The target is the bacterial ATP-dependent Clp protease adapter protein ClpS.

Target sequence: MDPIRTRTAGFSAATIAPERTDAPEVEDRAGHDRGWNVVVWNDPVNLMSYVVLVFRRIFGYSEEKATRLMLEVHHEGRSIVSTAPREKAEIDCYTLHRYALWATIERA

Starting nanobody, numbered sequentially along the chain: QVQLVESGGGLVQAGGSLRLSCAASGFTVSEYTMGWYRQAPGKQRELVAAILLLGVAYYGDSVKGRFTISRGNAKNTVYLQMNSLSVEDTAVYYCARKVNVFGSFGSPEAYDYWGQGTQVTVSS

Structure prediction before any mutation:
């Protein structure tokens, strides 16, 4: 029932190096830290024009970019709408929920 | 304490109109997605209309063009104007507040407070 995920279902490829499990918030070097994807999922009741407005409001995107991402959600079932450091991605995911869209986060 | 109190239901002839009100206390209606659901006897509860943040309204297919949802922010109230009513609109109508922390506005599990409902009966 919880639509918020800090990880993808099945846990996408996580770092398996044992040493890193002892450093709870240490990220890999910049080349390995690609951040977190904010993913919006299609929902039968979503209004396409509303989704565009929300993407523009939350992320400051142009109408063209927001429309492209909305069409990905509609046609592909999901879209990665942003990639950001973990704290930002969690805030963005929460904000999407406040606007009544279904969203999760996953490591990039 | 959060409360939602519906009013304005009653008996109306087919083709008529009613305006439902949902008076809210304990929170500001403009800060939440608010929905109107209805449940007819023997049927599942269905979303009739929702008023989203940014002022956008959603309507179920069976009521588009006939119903209008709105907010009266000065009165902290959500309204449902129902026109061209038919017997199929007979139901208990519920006002509900969506949580901000999960779920789409179409999922009843995403609503944490519900009014007690107001009966609408449309006679032929």
């Amino acid at each position: 029932m919880d639509p918020i995920r800090t990880r993808t279902a099945g846990f996408s490829a996580a770092t398996i190096a044992p040493e890193r499990t002892d450093a709870p918030e240490v990220e890999d070097r910049a080349g390995h830290d690609r951040g977190w994807n904010v993913v919006v999922w299609n929902d039968p009741v979503n209004l396409m024009s509303y989704v565009v407005l929300v993407f523009r409001r939350i992320f400051g995107y142009s109408e063209e970019k927001a429309t492209r991402l909305m069409l990905e959600v509609h046609h592909e079932g999901r879209s990665i709408v942003s990639t950001a450091p973990r704290e930002k991605a969690e805030i963005d995911c929460y904000t999407l929920h406040r606007y009544a869209l279904w969203a999760t986060i996953e490591r990039a | 304490q959060v409360q939602l109190v519906e009013s304005g239901g009653g008996l109306v002839q087919a083709g008529g109109s009613l305006r439902l009100s949902c008076a809210a206390s304990g929170f500001t209606v403009s800060e939440y997605t608010m929905g109107w659901y209805r449940q007819a006897p023997g049927k599942q509860r269905e979303l009739v209309a929702a008023i989203l943040l940014l002022g956008v309204a959603y309507y179920g297919d069976s009521v588009k063009g006939r119903f209008t949802i709105s907010r009266g922010n000065a009165k902290n109230t959500v309204y449902l104007q129902m026109n061209s009513l038919s017997v199929e609109d007979t139901a208990v109508y519920y006002c509900a507040r969506k949580v901000n922390v999960f779920g789409s506005f179409g999922s009843p599990e995403a609503y944490d407070y519900w009014g007690q409902g107001t009966q609408v009966t449309v006679s032929s």

Every statement about binding here comes from a computed interface, and neither the structures nor the outcomes are measured.

If the binder undergoes L54F, its complex with the target is predicted to form far less readily. Leu54, in CDR2, lies against Tyr50, Leu53 and Tyr99 on the target's helices, and with phenylalanine there the nanobody can no longer be placed reliably. The ring is probably the wrong size or shape for a site that suits leucine. The starting design remains the incumbent.

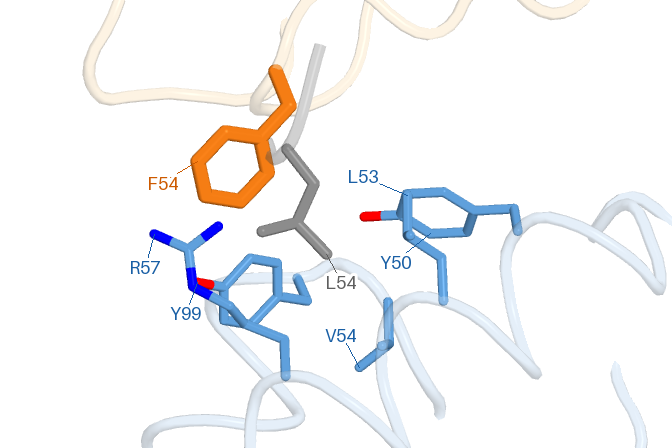
L54F beside target Tyr50, Leu53 and Tyr99, with the old side chain gray, the new one orange and the target's residues blue. Throughout, dashed lines are the polar contacts of just the one model drawn; only those that persist from model to model count as bonds in the text.

The G106A, E109Y variant is expected to keep roughly the affinity of the incumbent. In CDR3, alanine turns the glancing contact of Gly106 with target Val45 into proper packing, while position 109 has no lasting partner as either glutamate or tyrosine. The pair brings no evident benefit and is not carried forward.

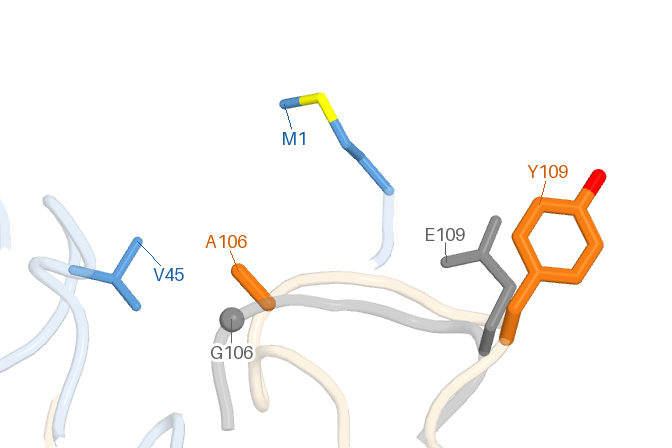
G106A and E109Y, shown with target Met1 and Val45.

Modelled binding strength for the V56L, Y58I variant is far lower than for the incumbent. In CDR2, Val56 rests on target Tyr50, and Tyr58 covers target Val45 and Leu47. Lengthening the first and removing the ring of the second leaves no dependable binding mode. Hydrophobicity alone seems insufficient here, though either swap could be responsible.

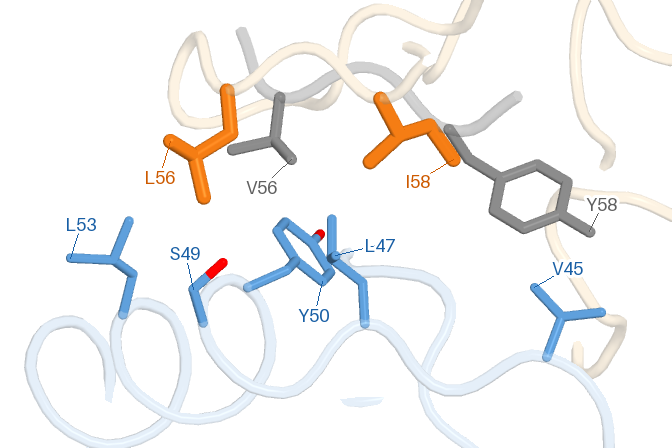
V56L and Y58I near target Val45, Leu47 and Tyr50.

When V101T is introduced into the incumbent, predicted binding improves. Threonine has nearly the shape of valine and keeps this CDR3 position against target Tyr94, while nearby Gly103 gains a main-chain hydrogen bond with target Leu101. Trading a methyl for a hydroxyl may help the loop settle against the target's backbone. This variant becomes the incumbent.

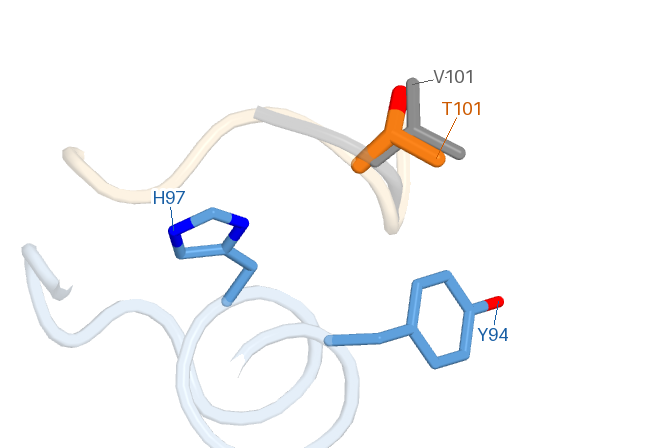
V101T with target Tyr94 and His97, the old binder laid onto the new pose.

With L53V and T101Y, the complex is predicted to form less readily. Shortening the binder's Leu53, in CDR2, keeps its contact with target Tyr99 but gives up target Arg98. Tyr101 still meets target Tyr94 and adds a backbone hydrogen bond to His97, and the binder's Phe105 picks up target Leu47 and a main-chain bond with Ala100. Against that, binder Glu31 and Gly103 lose their bonds to target Arg98 and Leu101, and Leu54 leaves target Val54. The gains apparently fail to cover the losses, and both swaps are dropped.

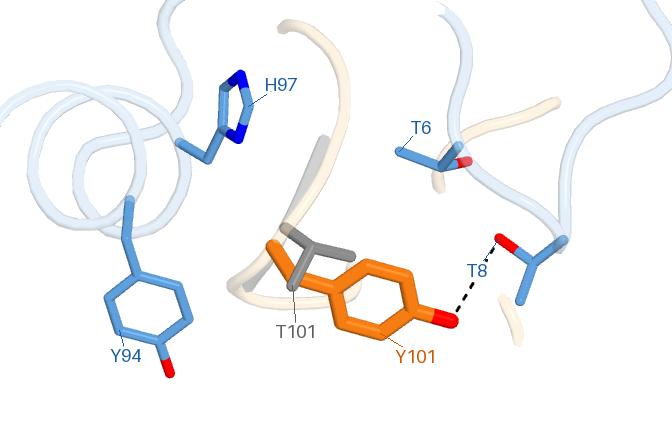
T101Y with target Tyr94 and His97, the old binder superposed on the new pose.

The L53P, K98F variant is expected to lose much of its affinity. In the incumbent, binder Leu53 leans on target Arg98 and Tyr99, while Lys98, in CDR3, hydrogen-bonds to the backbone of target His97 and lies along Ala100. The variant has no trustworthy pose. Proline may distort CDR2, and a phenyl ring cannot donate the lysine's bond, but the two effects cannot be separated here.

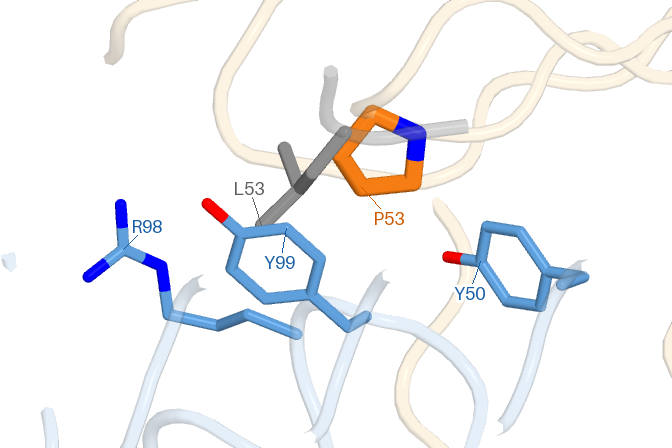
L53P beside target Tyr50, Arg98 and Tyr99.

Computed binding strength for the L53F, Y113R variant falls far below the incumbent's. Phe53 holds on to target Arg98 but loses Tyr99; binder Leu54 also slips off target Val54, and Gly103 loses its bond with target Leu101. Position 113, in CDR3, makes no persistent contact either way, so the bulkier residue at 53 is the likelier cause, though it is not tested alone.

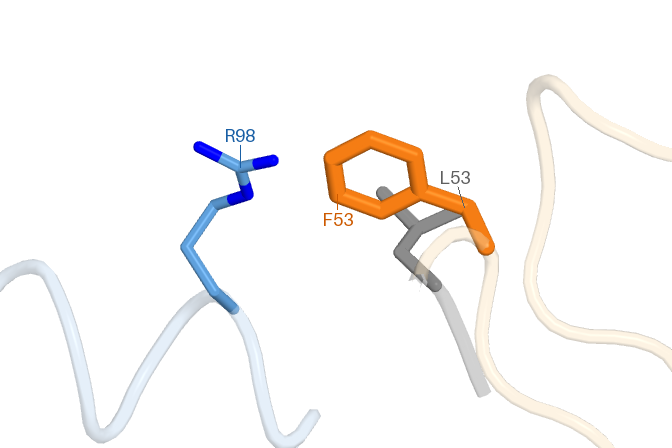
L53F with target Arg98, the old binder laid onto the new pose.

When L54F and Y58T are introduced together, predicted binding declines sharply. Phe54 retains most of the leucine's target neighbours, Tyr50, Leu53, Arg57 and Tyr99, but not Val54. Thr58 touches target Leu47 where the tyrosine touched Val45. Since L54F alone is damaging in the starting design, the ring plausibly contributes again, and the share of Y58T is unknown.

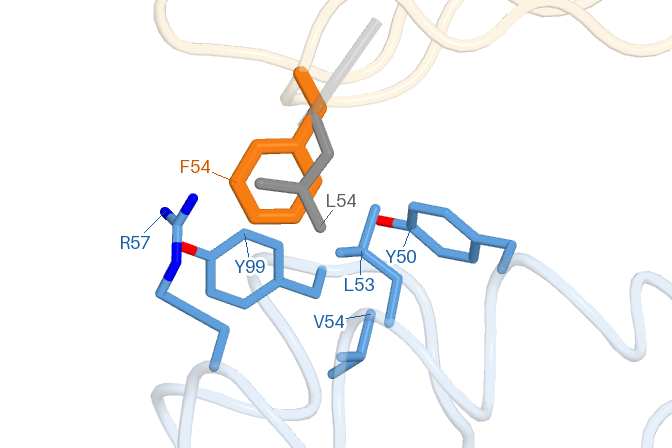
L54F among target Tyr50, Leu53, Val54, Arg57 and Tyr99.

If the binder undergoes G106N, the complex is expected to form less readily. Asparagine sits against target Val45, which the glycine only grazes, but binder Ser104 loses its hydrogen bond to target Asp43. Alanine appears tolerated at this position, so the trouble may be a larger, polar group beside a hydrophobic residue, disturbing the loop. The V101T design is still the incumbent.

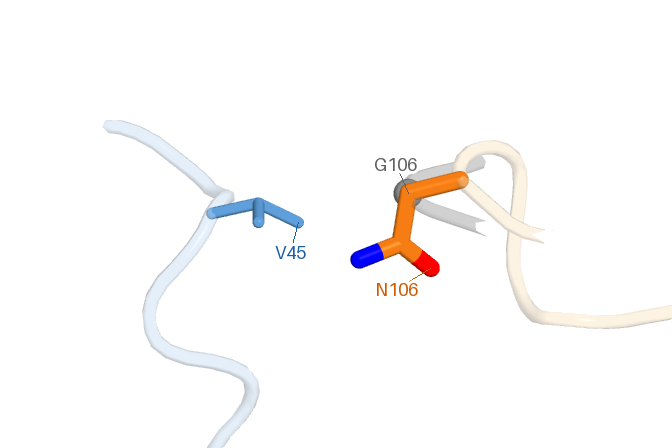
G106N next to target Val45.

The T33V, S104G variant is predicted to gain affinity. Position 33, in CDR1, only brushes target Arg98 and Ala100 before and after. Gly104 gives up the serine's bond to target Asp43 and pairs its main chain with that of Ala100. The nanobody shifts, losing the backbone bonds from its Asn100 and Gly103 to target Arg98 and Leu101, and the contact of Thr101 with target Tyr94. Glycine may allow a more relaxed loop, but the contacts alone do not explain the gain, and neither swap is isolated. Both pass into the new incumbent.

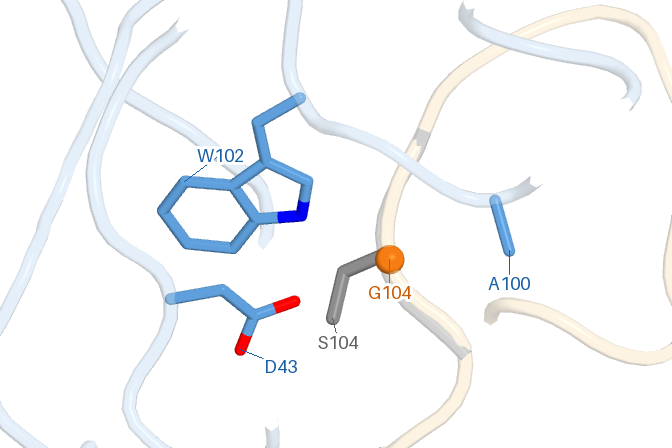
S104G with target Asp43, Ala100 and Trp102, the old binder superposed on the new pose.

Modelled binding for the L54I, G104V variant is far weaker than for this incumbent. Leu54 had nestled among target Leu53, Val54, Arg57 and Tyr99, with Gly104 bonded to target Ala100; now no convincing pose emerges. Both swaps put a branch next to the backbone, which could spoil the fit at 54 or forbid a conformation that glycine allows at 104.

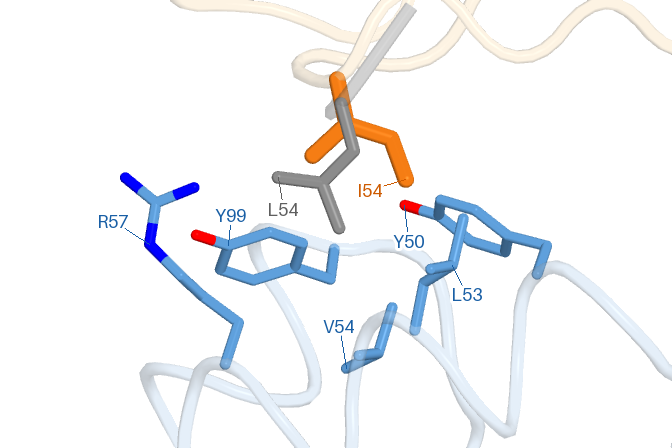
L54I with target Leu53, Val54, Arg57 and Tyr99, the variant laid onto the earlier design's pose.

When K98Y and G103M enter the incumbent, computed binding declines. Tyr98 stays on target Ala100 but lacks the bond to His97, and Met103 loses even the glycine's light contacts around target Leu101 and Trp102. As the binder moves, its Val33 reaches target Ala100, while Gly104 loses its bond to that residue. The missing hydrogen bonds are a reasonable explanation, and neither swap is kept.

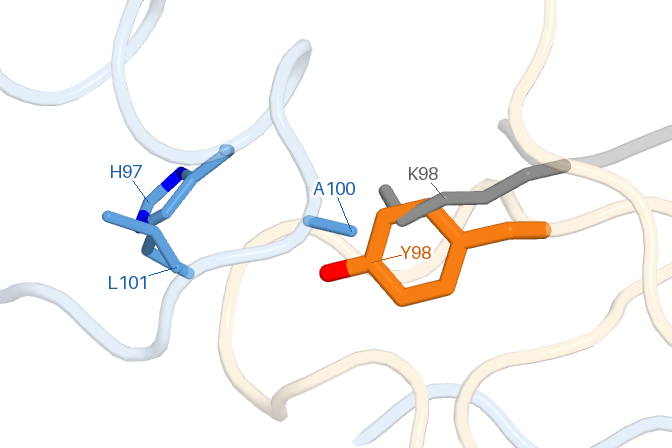
K98Y beside target His97, Ala100 and Leu101.

If the binder undergoes V99N and N100P, the complex is predicted to form more readily. In CDR3, position 99 has no stable contact before or after. Pro100 rests on target Arg98 as the asparagine does and, in a shifted pose, restores the main-chain bond with it. Proline has no amide hydrogen, so its carbonyl must be the acceptor, and the ring may help hold it in position. Asn99 could also shape the loop, and the pair is carried forward together.

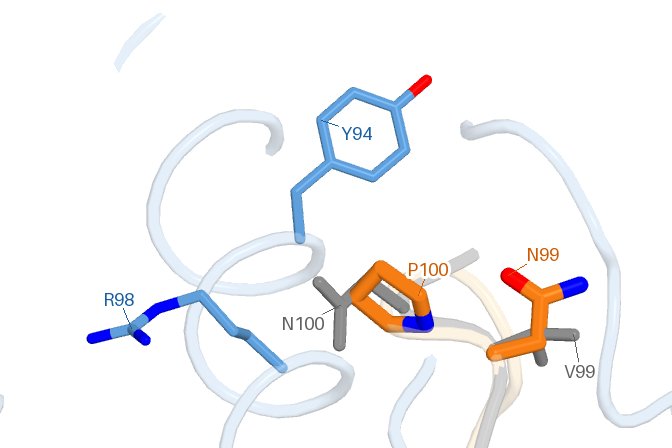
N100P and V99N with target Tyr94 and Arg98.

The L54Y, K98H variant is expected to lose a great deal of affinity. Tyr54 gains a hydrogen bond to target Tyr99 but abandons Tyr50 and Val54. His98 keeps target Ala100 without bonding to His97, and the binder shifts to bring its Val33 onto Ala100. One new polar contact seems poor compensation for disturbing both sites.

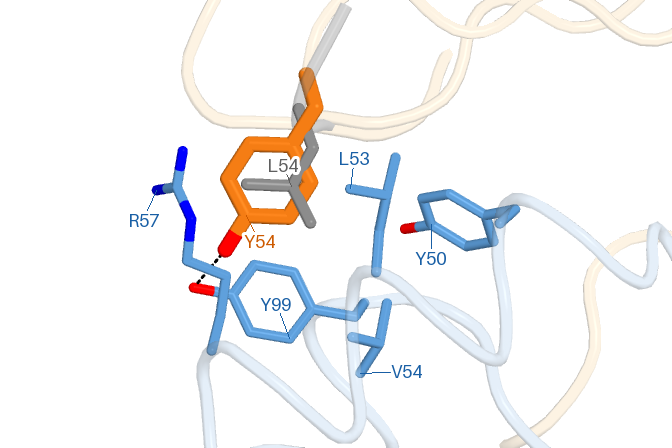
L54Y among target Tyr50, Leu53, Val54, Arg57 and Tyr99.

Predicted binding strength for the K98V variant is far lower than for the incumbent. Valine cannot make the lysine's bond to target His97 and hardly reaches Ala100. The pose changes, and Pro100 loses its bond with target Arg98. New contacts from binder Glu31, Val33 and Leu52 to target Arg98, Ala100 and Leu47, respectively, do not rescue it. This single swap suggests that the lysine's reach and terminal amine matter, in keeping with the other replacements at 98.

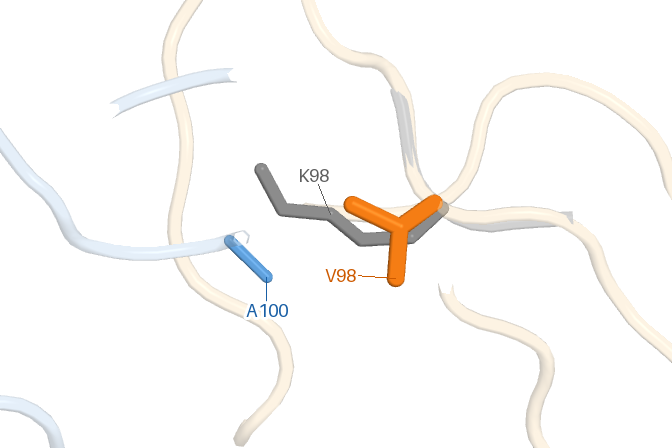
K98V with target Ala100, the old binder laid onto the new pose.

When G103R is introduced, modelled binding declines steeply. In the incumbent, the backbone of Gly103 now hydrogen-bonds with target Arg20. Arginine trades this for side-chain contact with target Trp102, and binder Thr101 loses its backbone bond to target His97. As with methionine, a long side chain here probably keeps the loop from lying close.

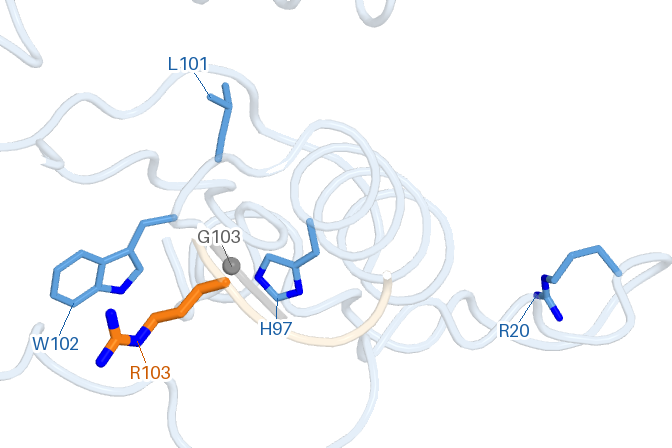
G103R near target Arg20, His97, Leu101 and Trp102.

The best design overall carries T33V, V99N, N100P, V101T and S104G. Its interface is modelled with confidence, and it is predicted to bind far better than the starting nanobody.

Final sequence: QVQLVESGGGLVQAGGSLRLSCAASGFTVSEYVMGWYRQAPGKQRELVAAILLLGVAYYGDSVKGRFTISRGNAKNTVYLQMNSLSVEDTAVYYCARKNPTFGGFGSPEAYDYWGQGTQVTVSS

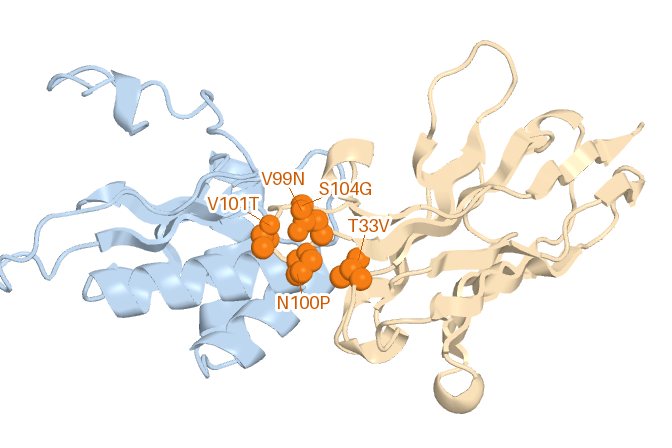
The whole final complex, with the target pale blue, the binder pale orange and the side chains that differ from the start as orange spheres.

The predictions favor a hydrophobic CDR2 with its original shapes. Binder Leu54 fits among target Tyr50, Leu53, Val54, Arg57 and Tyr99, and binder Leu53 spans target Arg98 and Tyr99. Leu52 and Val56 cover target Tyr50, and Tyr58 covers target Val45 and Leu47. Every variant altering this loop fares worse, although only L54F is tested alone.

In CDR3, they favor lysine at 98, reaching the backbone of target His97, followed by a loop that binds largely through its main chain: Pro100 to target Arg98, Thr101 to His97, Gly103 to Arg20 and Gly104 to Ala100. The binder's Phe102 adds aromatic packing on target Arg20 and Thr21, as Phe105 does on Val45 and Ala100. The models argue against aromatic or beta-branched replacements for the leucines at 53 and 54, against removing Lys98, and against bulk at 103 or 104 or asparagine at 106. An added contact is no guarantee of better predicted binding when it costs existing packing or hydrogen bonds.